The antibody Fv covers a surface of a PIN domain-containing protein from Actinomycetota where helices and loops present aromatic side chains among lysines and arginines.

Target sequence: MRVMIDTNVLLSSIIFRSSSTVSVIRASTQGPHELLLSTFVIEEARAVVARKWPKRREALEQYLLQLSFETIVTPLTPEPDLFDIRDPNDYPVLYSAIIGAADVFVTGDKDFVDVDVETPTIMTPSEFERFFSH

Starting Fv: VH: QVQLVQSGAELKKPGSSVKVSCKASGYTFTDSFMNWVKQAPGQGLEWIGRIDPLNGETHYNQDFKDKATLTVDKSTNTAYMELSSLRSEDTAVYYCARQYDMALQDWGQGTLVTVSS VL: DIQMTQSPSTLSASVGDRVTITCKASENIFDDLSWYQQKPGKAPKLLIYGADDLETGVPSRFSGSGSGTDFTLTISSLQPDDFATYYCGQDSMYGSTFGQGTKVEVK

Predicted complex (target, then binder):
């Protein structure tokens, strides 16, 4: 499976070492699965860490260097009719998941409850861990 | 150089509410979480919650989620905590504390809230 | 929620003594532990962050150690200014908790 994650899943794993998000990343980087990261998520993670957790900047970069993933370039001008979403700030990541042909998008964000897309399957870190992590 | 200046002491009756302010200076207000901490007389520190001033996102201690409401005013660099339905056990000193990285680095002077009939 | 348990609750000591305070977390918190000092009528003051890093301006007689679940604050030679209550605290993405405190008082 091709698995995309949002910024909070990435940061929760790297900085706070949450068990559910660590499990998502571990499972997604082992065959037959593949982790996808959008350029939007990578840049957002850098910006948030520089602002909120500045002492963790080097840790983020070292983690990204060691992490096995495919990069999906987030378009500057996403197609606005691809799906409806309550929070436009979440649009670039879901759009990246669609154009990157992700099978699963892992997020804890409830804004995706109103999104009607067949693929990817949207789930929380806990749901992903329950179904796919072993 | 970071300063957190809290509003003055409050004397309240049971059932009323109180809003404590915390005015921040010496750093970029939206870069750091603002935390609130309770200390009842003779007791230890109890975390109430935190707010991200950038977007208003909050996290609460489960024991305080129906008691405390955290807000910010970015135009005045001020954080607020409102306590509702006051009871005698709400009598305490309340601190605001700025988070830097993984620690509560800077603390306000505290605000005594006294609840008595 | 993560529980933080300090020991002892009260410690009697003399100037010049080595003082050791322990803090135990209910689950692995790695090195995400801070130590705070509080004197009567004053706000807490950060002493140590990241389990063992001294905050700017904190005297070098203070040191922290530990990782995972077991942490220690040490004062190598107690000074008169060090009689206070000490708290450990952990901070996570979703919240913070404190130990119950250790009062260091004059023997």
């Amino acid at each position: 499976m091709r698995v995309m994650i949002d910024t909070n899943v990435l940061l929760s794993s790297i900085i706070f070492r949450s068990s559910s998000t660590v499990s998502v990343i571990r499972a997604s980087t082992q065959g037959p699965h593949e982790l996808l990261l959008s350029t939007f998520v990578i840049e957002e993670a850098r910006a948030v860490v520089a602002r909120k957790w500045p002492k963790r900047r080097e840790a983020l970069e070292q983690y990204l260097l060691q992490l096995s993933f495919e990069t999906i370039v987030t378009p500057l001008t996403p197609e606005p009719d691809l799906f409806d979403i309550r929070d436009p700030n979440d649009y670039p990541v879901l759009y990246s998941a669609i154009i990157g042909a992700a099978d699963v998008f892992v997020t804890g964000d409830k804004d995706f409850v109103d999104v009607d897309v067949e693929t990817p399957t949207i789930m929380t870190p806990s749901e992903f861990e329950r179904f796919f992590s072993h | 150089q970071v300063q957190l200046v809290q509003s003055g002491a409050e004397l309240k009756k049971p059932g009323s509410s109180v809003k404590v302010s915390c005015k921040a200076s010496g750093y970029t207000f939206t870069d750091s979480f603002m935390n609130w901490v309770k200390q009842a007389p003779g007791q230890g520190l109890e975390w109430i919650g935190r707010i991200d001033p950038l977007n208003g996102e909050t996290h609460y201690n489960q024991d305080f989620k129906d008691k405390a409401t955290l807000t910010v005013d970015k135009s005045t660099n001020t954080a607020y905590m409102e306590l509702s339905s006051l009871r005698s056990e709400d009598t305490a000193v309340y601190y605001c504390a700025r988070q830097y990285d993984m620690a509560l680095q800077d603390w306000g002077q505290g605000t005594l809230v006294t609840v008595s009939s | 929620d993560i529980q933080m348990t300090q020991s002892p609750s009260t410690l009697s000591a003399s100037v010049g003594d080595r003082v050791t305070i322990t803090c135990k977390a209910s689950e692995n918190i790695f090195d995400d532990l801070s130590w705070y000092q509080q004197k009567p009528g004053k706000a807490p003051k950060l002493l140590i962050y990241g389990a063992d890093d001294l905050e700017t301006g904190v005297p070098s007689r203070f040191s922290g150690s530990g990782s995972g679940t077991d942490f220690t604050l040490t004062i190598s030679s107690l000074q008169p200014d060090d009689f206070a209550t000490y708290y450990c605290g952990q901070d996570s993405m979703y919240g913070s908790t404190f130990g119950q405190g250790t009062k260091v008082e004059v023997k």

Numbering is sequential along each chain and follows no antibody scheme. All structures and outcomes come from computational prediction, and none is measured in an experiment.

At the start, heavy-chain Phe33 and Met102 and light-chain Met93 cover target Phe16 and Trp53. Around them, heavy-chain Asp52 and Asp101 and light-chain Asp32 form salt bridges to the target. Each variant is compared with the parent sequence, the best design so far.

Heavy-chain Ser32Glu with Met102Gln is predicted to be damaging. In the parent sequence, Ser32 only grazes target Lys52, while Met102 in CDR-H3 rests on target Phe16 and Trp53. The variant cannot be placed reliably. A polar amide may suit these rings poorly, although neither edit is tested alone.

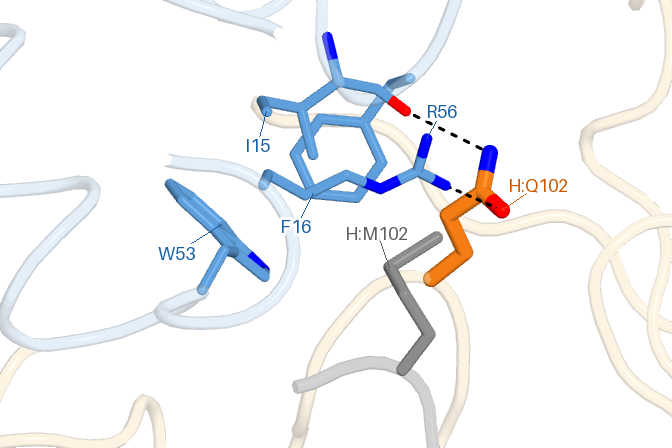
Heavy-chain Met102Gln, with the old side chain in gray, the new in orange, and target Ile15, Phe16, Trp53 and Arg56 in blue. The close-ups each come from a single predicted structure, whose polar contacts are dashed; the text counts only contacts that most of the models share.

Heavy-chain Thr30Tyr with Met102Tyr gives a predicted loss. Thr30 in CDR-H1 hydrogen-bonds to target Lys52 through its backbone. The new pose is uncertain, but a rigid tyrosine may fit against target Phe16 and Trp53 less readily than flexible methionine.

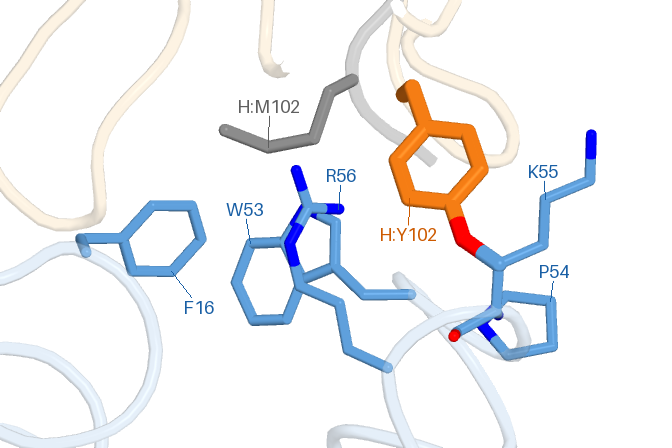
Heavy-chain Met102Tyr beside target Phe16, Trp53 and Arg56.

Heavy-chain Leu54Gly and Tyr100Arg with light-chain Asp31Ser are computed to be unfavorable. Tyr100 lies against target Pro54 and Lys55, whereas Leu54 and Asp31 make only marginal contact. No dependable pose emerges. Adding a positive charge and removing a negative one may work against this basic surface.

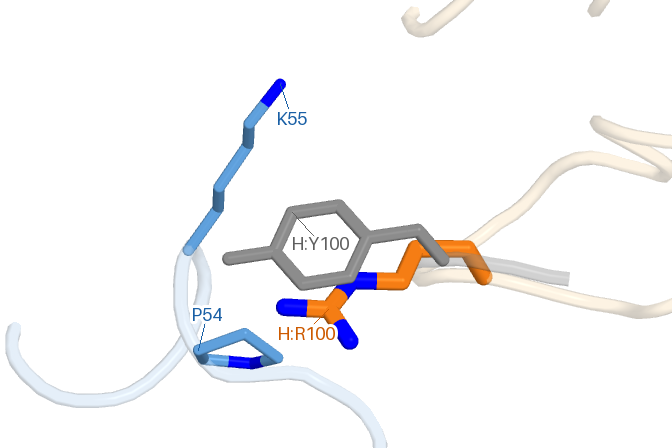
Heavy-chain Tyr100Arg beside target Pro54 and Lys55.

Heavy-chain Phe33Leu, Asp52Gly and Asp101Phe together are predicted to be deleterious. They remove the ring that meets target Trp53 and the carboxylates that pair with target Lys52 and Arg56. Any of these losses could matter, and the new contacts are unresolved.

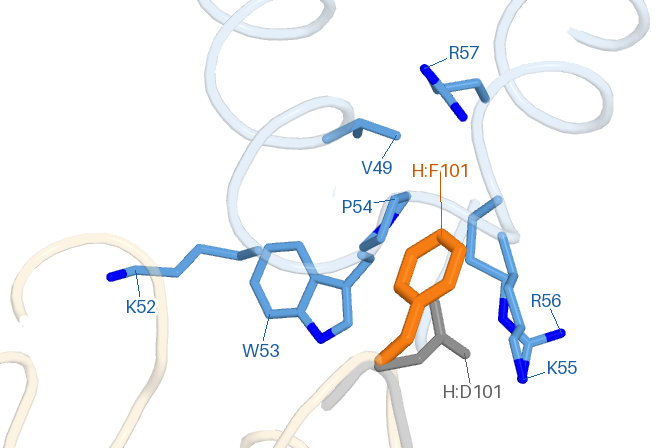
Heavy-chain Asp101Phe, overlaid on the earlier pose, near target Lys52, Trp53, Lys55 and Arg56.

Heavy-chain Leu54Tyr gives a large predicted gain. This CDR-H2 leucine scarcely reaches target Arg51, whereas tyrosine packs against it, plausibly because an aromatic ring suits the long side chain and flat cationic group of arginine. The gain comes despite the loss of backbone-mediated hydrogen bonds from heavy-chain Asp31 and Asp101 to target Lys52 and Lys55, respectively. The variant becomes the parent sequence.

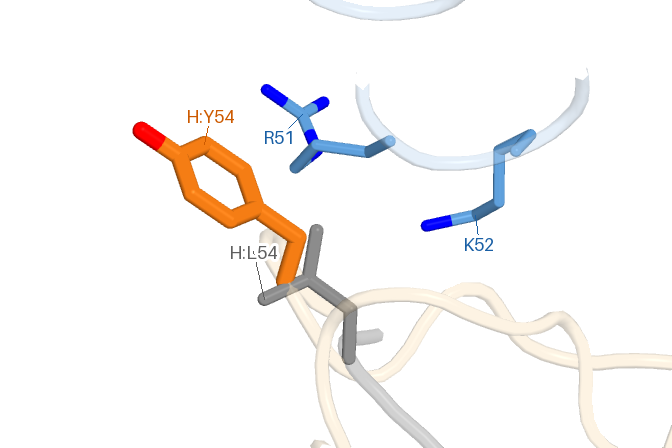
Heavy-chain Leu54Tyr beside target Arg51 and Lys52.

With heavy-chain His59Tyr and light-chain Phe30His and Glu55His, predicted binding is improved. Tyr59 turns a glancing contact with target Asn8 into a hydrogen bond. His30 in CDR-L1 keeps the packing against target Arg17 and adds a hydrogen bond to its backbone, which a phenyl ring cannot offer. Light-chain position 55 has no persistent contact before or after. Elsewhere, heavy-chain Asp101 gains a salt bridge to target Lys55. The new polar contacts probably share the credit, and all three edits are carried forward.

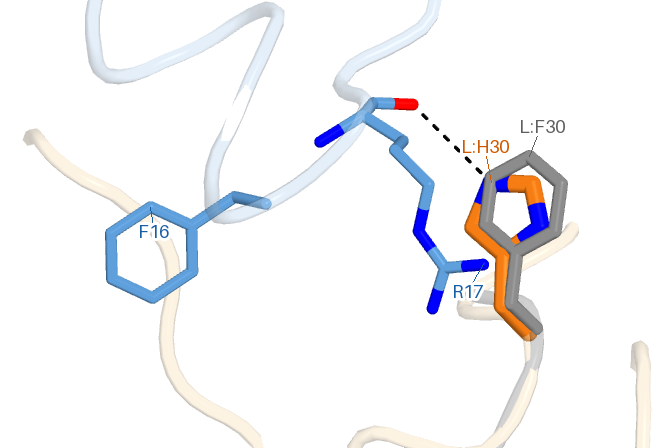
Light-chain Phe30His beside target Phe16 and Arg17.

Heavy-chain Tyr100Lys is predicted to be strongly damaging. The tyrosine now only brushes target Pro54, and lysine finds no lasting partner. Neighboring heavy-chain Asp101 loses its packing against target Lys55 and its salt bridges to target Lys55 and Arg56, suggesting that the edit disturbs charge pairing by CDR-H3.

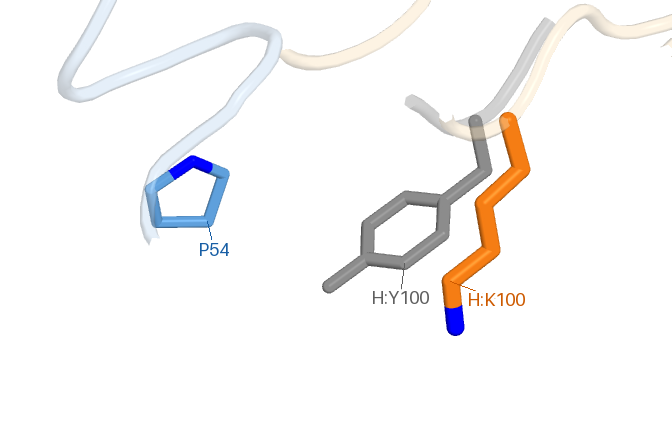
Heavy-chain Tyr100Lys beside target Pro54.

Heavy-chain Asp31Gly with light-chain Ser92Ile and Tyr94Phe produces a large predicted loss. In the parent sequence, Asp31 contacts target Arg51, Ser92 skims target Phe16, and Tyr94 lies against target Asn8 and Gly108. Without a reliable pose, the effects of the lost acid, added bulk and missing hydroxyl cannot be separated.

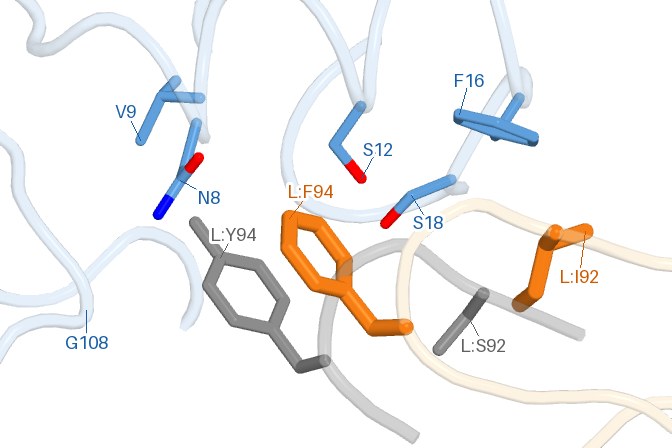
Light-chain Tyr94Phe and Ser92Ile near target Asn8, Val9, Phe16 and Gly108.

Heavy-chain Asp52Tyr with light-chain Asp91Trp and Met93Leu is computed to be highly unfavorable. Asp52 pairs with target Lys52, Asp91 sits at the edge of target Phe16, and Met93 in CDR-L3 nestles among target Asn8, Leu11, Ser12, Phe16 and Trp53. The variant's placement is uncertain, though a lost salt bridge and crowding of the aromatic patch are both plausible causes.

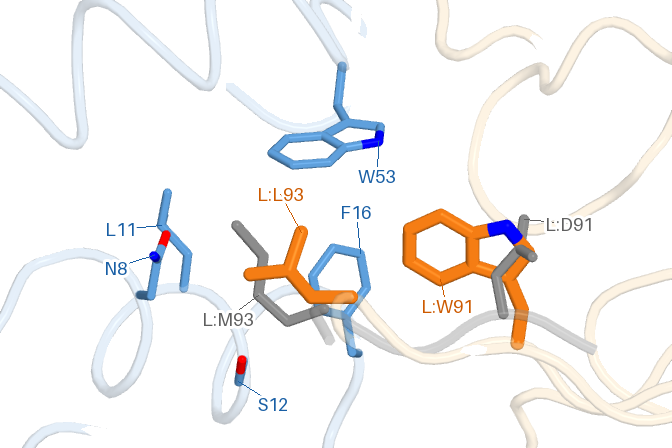
Light-chain Met93Leu and Asp91Trp near target Asn8, Leu11, Ser12, Phe16 and Trp53.

With heavy-chain Phe33Leu alone, predicted binding is sharply reduced. The CDR-H1 phenylalanine presses against target Lys52 and Trp53, while the leucine variant has no well-defined pose. Hydrophobicity alone appears insufficient here, and the size or flatness of the ring probably matters.

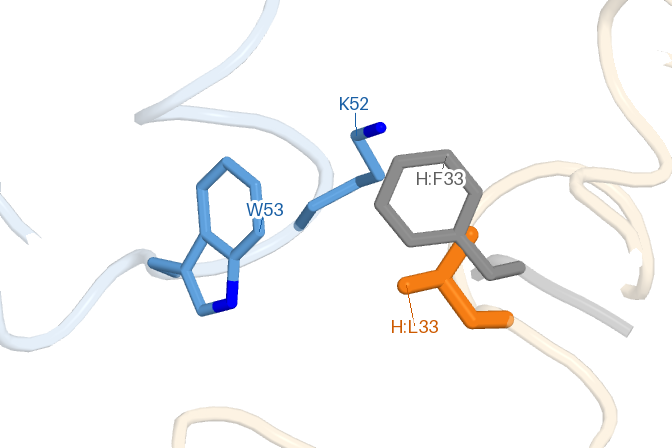
Heavy-chain Phe33Leu beside target Lys52 and Trp53.

Heavy-chain Asn55Leu is predicted to be strongly deleterious. The asparagine makes only faint contact with target Asn89, and the variant cannot be positioned with confidence. The contacts do not explain this result.

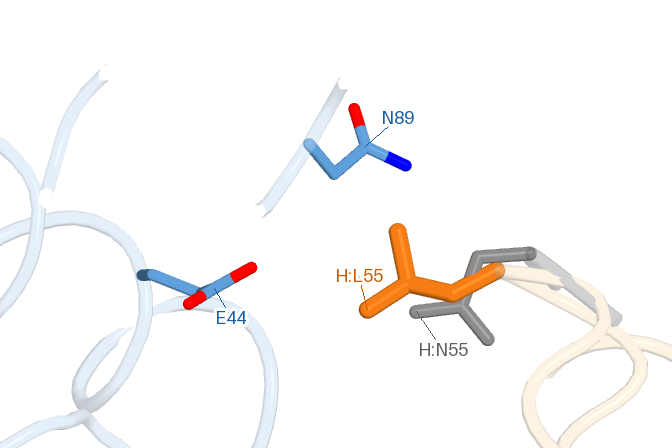
Heavy-chain Asn55Leu, overlaid on the earlier pose, near target Glu44 and Asn89.

Light-chain His30Phe, Ser92Asp and Gly95Arg bring a large predicted loss. Phe30 still lies against target Arg17 but lacks the backbone hydrogen bond. Position 92 remains marginal, and position 95 still has no stable contact. Heavy-chain Asp101 loses its salt bridge to target Lys55, and light-chain Tyr94 leaves target Gly108. New hydrogen bonds to target Lys52 and a salt bridge from light-chain Asp32 to target Arg56 apparently do not compensate, although no single edit can be blamed.

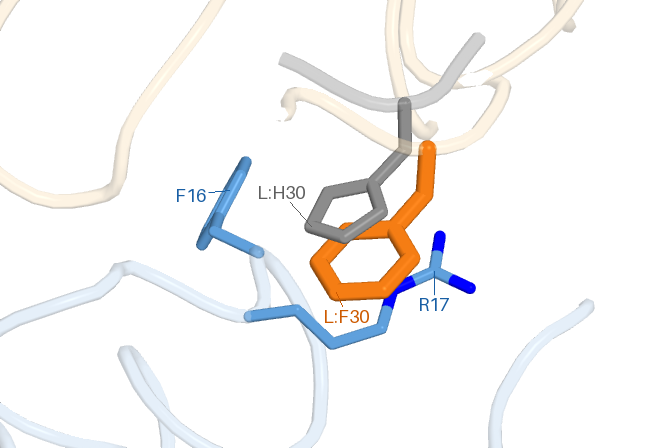
Light-chain His30Phe beside target Phe16 and Arg17.

Heavy-chain Glu57Arg with light-chain Asp91Glu is predicted to be beneficial. Position 57 in CDR-H2 trades a hydrogen bond with target Asn8 for salt bridges to target Asp90 and Asp109. Position 91 still only grazes target Phe16, and light-chain Asp32 loses its salt bridge to target Arg17. Pairing with the acidic patch is the likelier source of the gain, though the edits are not isolated. Both enter the parent sequence.

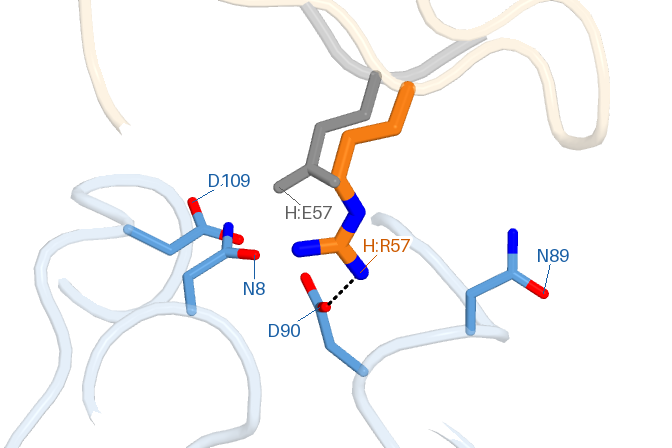
Heavy-chain Glu57Arg near target Asn8, Asn89, Asp90 and Asp109.

Heavy-chain Arg57Trp is computed to be unfavorable. Tryptophan settles against target Glu44 and gives up the salt bridges to target Asp90 and Asp109, which suggests that charge is worth more here than bulk.

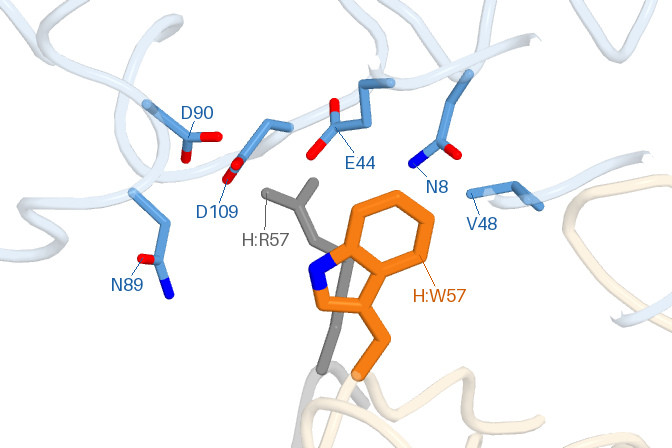
Heavy-chain Arg57Trp near target Glu44, Asp90 and Asp109.

The best design carries heavy-chain Leu54Tyr, Glu57Arg and His59Tyr with light-chain Phe30His, Glu55His and Asp91Glu. It shows a large predicted gain over the start, and its interface is confidently modelled.

Final Fv: VH: QVQLVQSGAELKKPGSSVKVSCKASGYTFTDSFMNWVKQAPGQGLEWIGRIDPYNGRTYYNQDFKDKATLTVDKSTNTAYMELSSLRSEDTAVYYCARQYDMALQDWGQGTLVTVSS VL: DIQMTQSPSTLSASVGDRVTITCKASENIHDDLSWYQQKPGKAPKLLIYGADDLHTGVPSRFSGSGSGTDFTLTISSLQPDDFATYYCGQESMYGSTFGQGTKVEVK

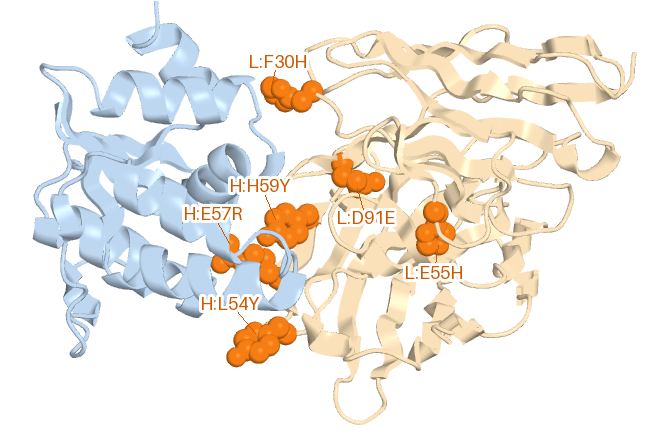
The final complex, with the target in pale blue, the binder in pale orange, and side chains that differ from the start as orange spheres.

The predictions favor a nonpolar center over target Phe16 and Trp53, built from an aromatic ring at heavy-chain 33 and probably best served by methionines at heavy-chain 102 and light-chain 93. At the rim they favor tyrosine at heavy-chain 54 against target Arg51 and, less certainly, hydrogen-bonding rings at heavy-chain 59 and light-chain 30, facing target Asn8 and Arg17. The preferred charge is local: acids at heavy-chain 52 and 101 meet target Lys52, Lys55 and Arg56, while arginine at heavy-chain 57 meets target Asp90 and Asp109.

Single edits argue against lysine at heavy-chain 100, leucine at heavy-chain 33 or 55, and tryptophan at heavy-chain 57. Replacing the central methionines or the salt-bridging heavy-chain aspartates is also disfavored, though that prediction rests on combined edits.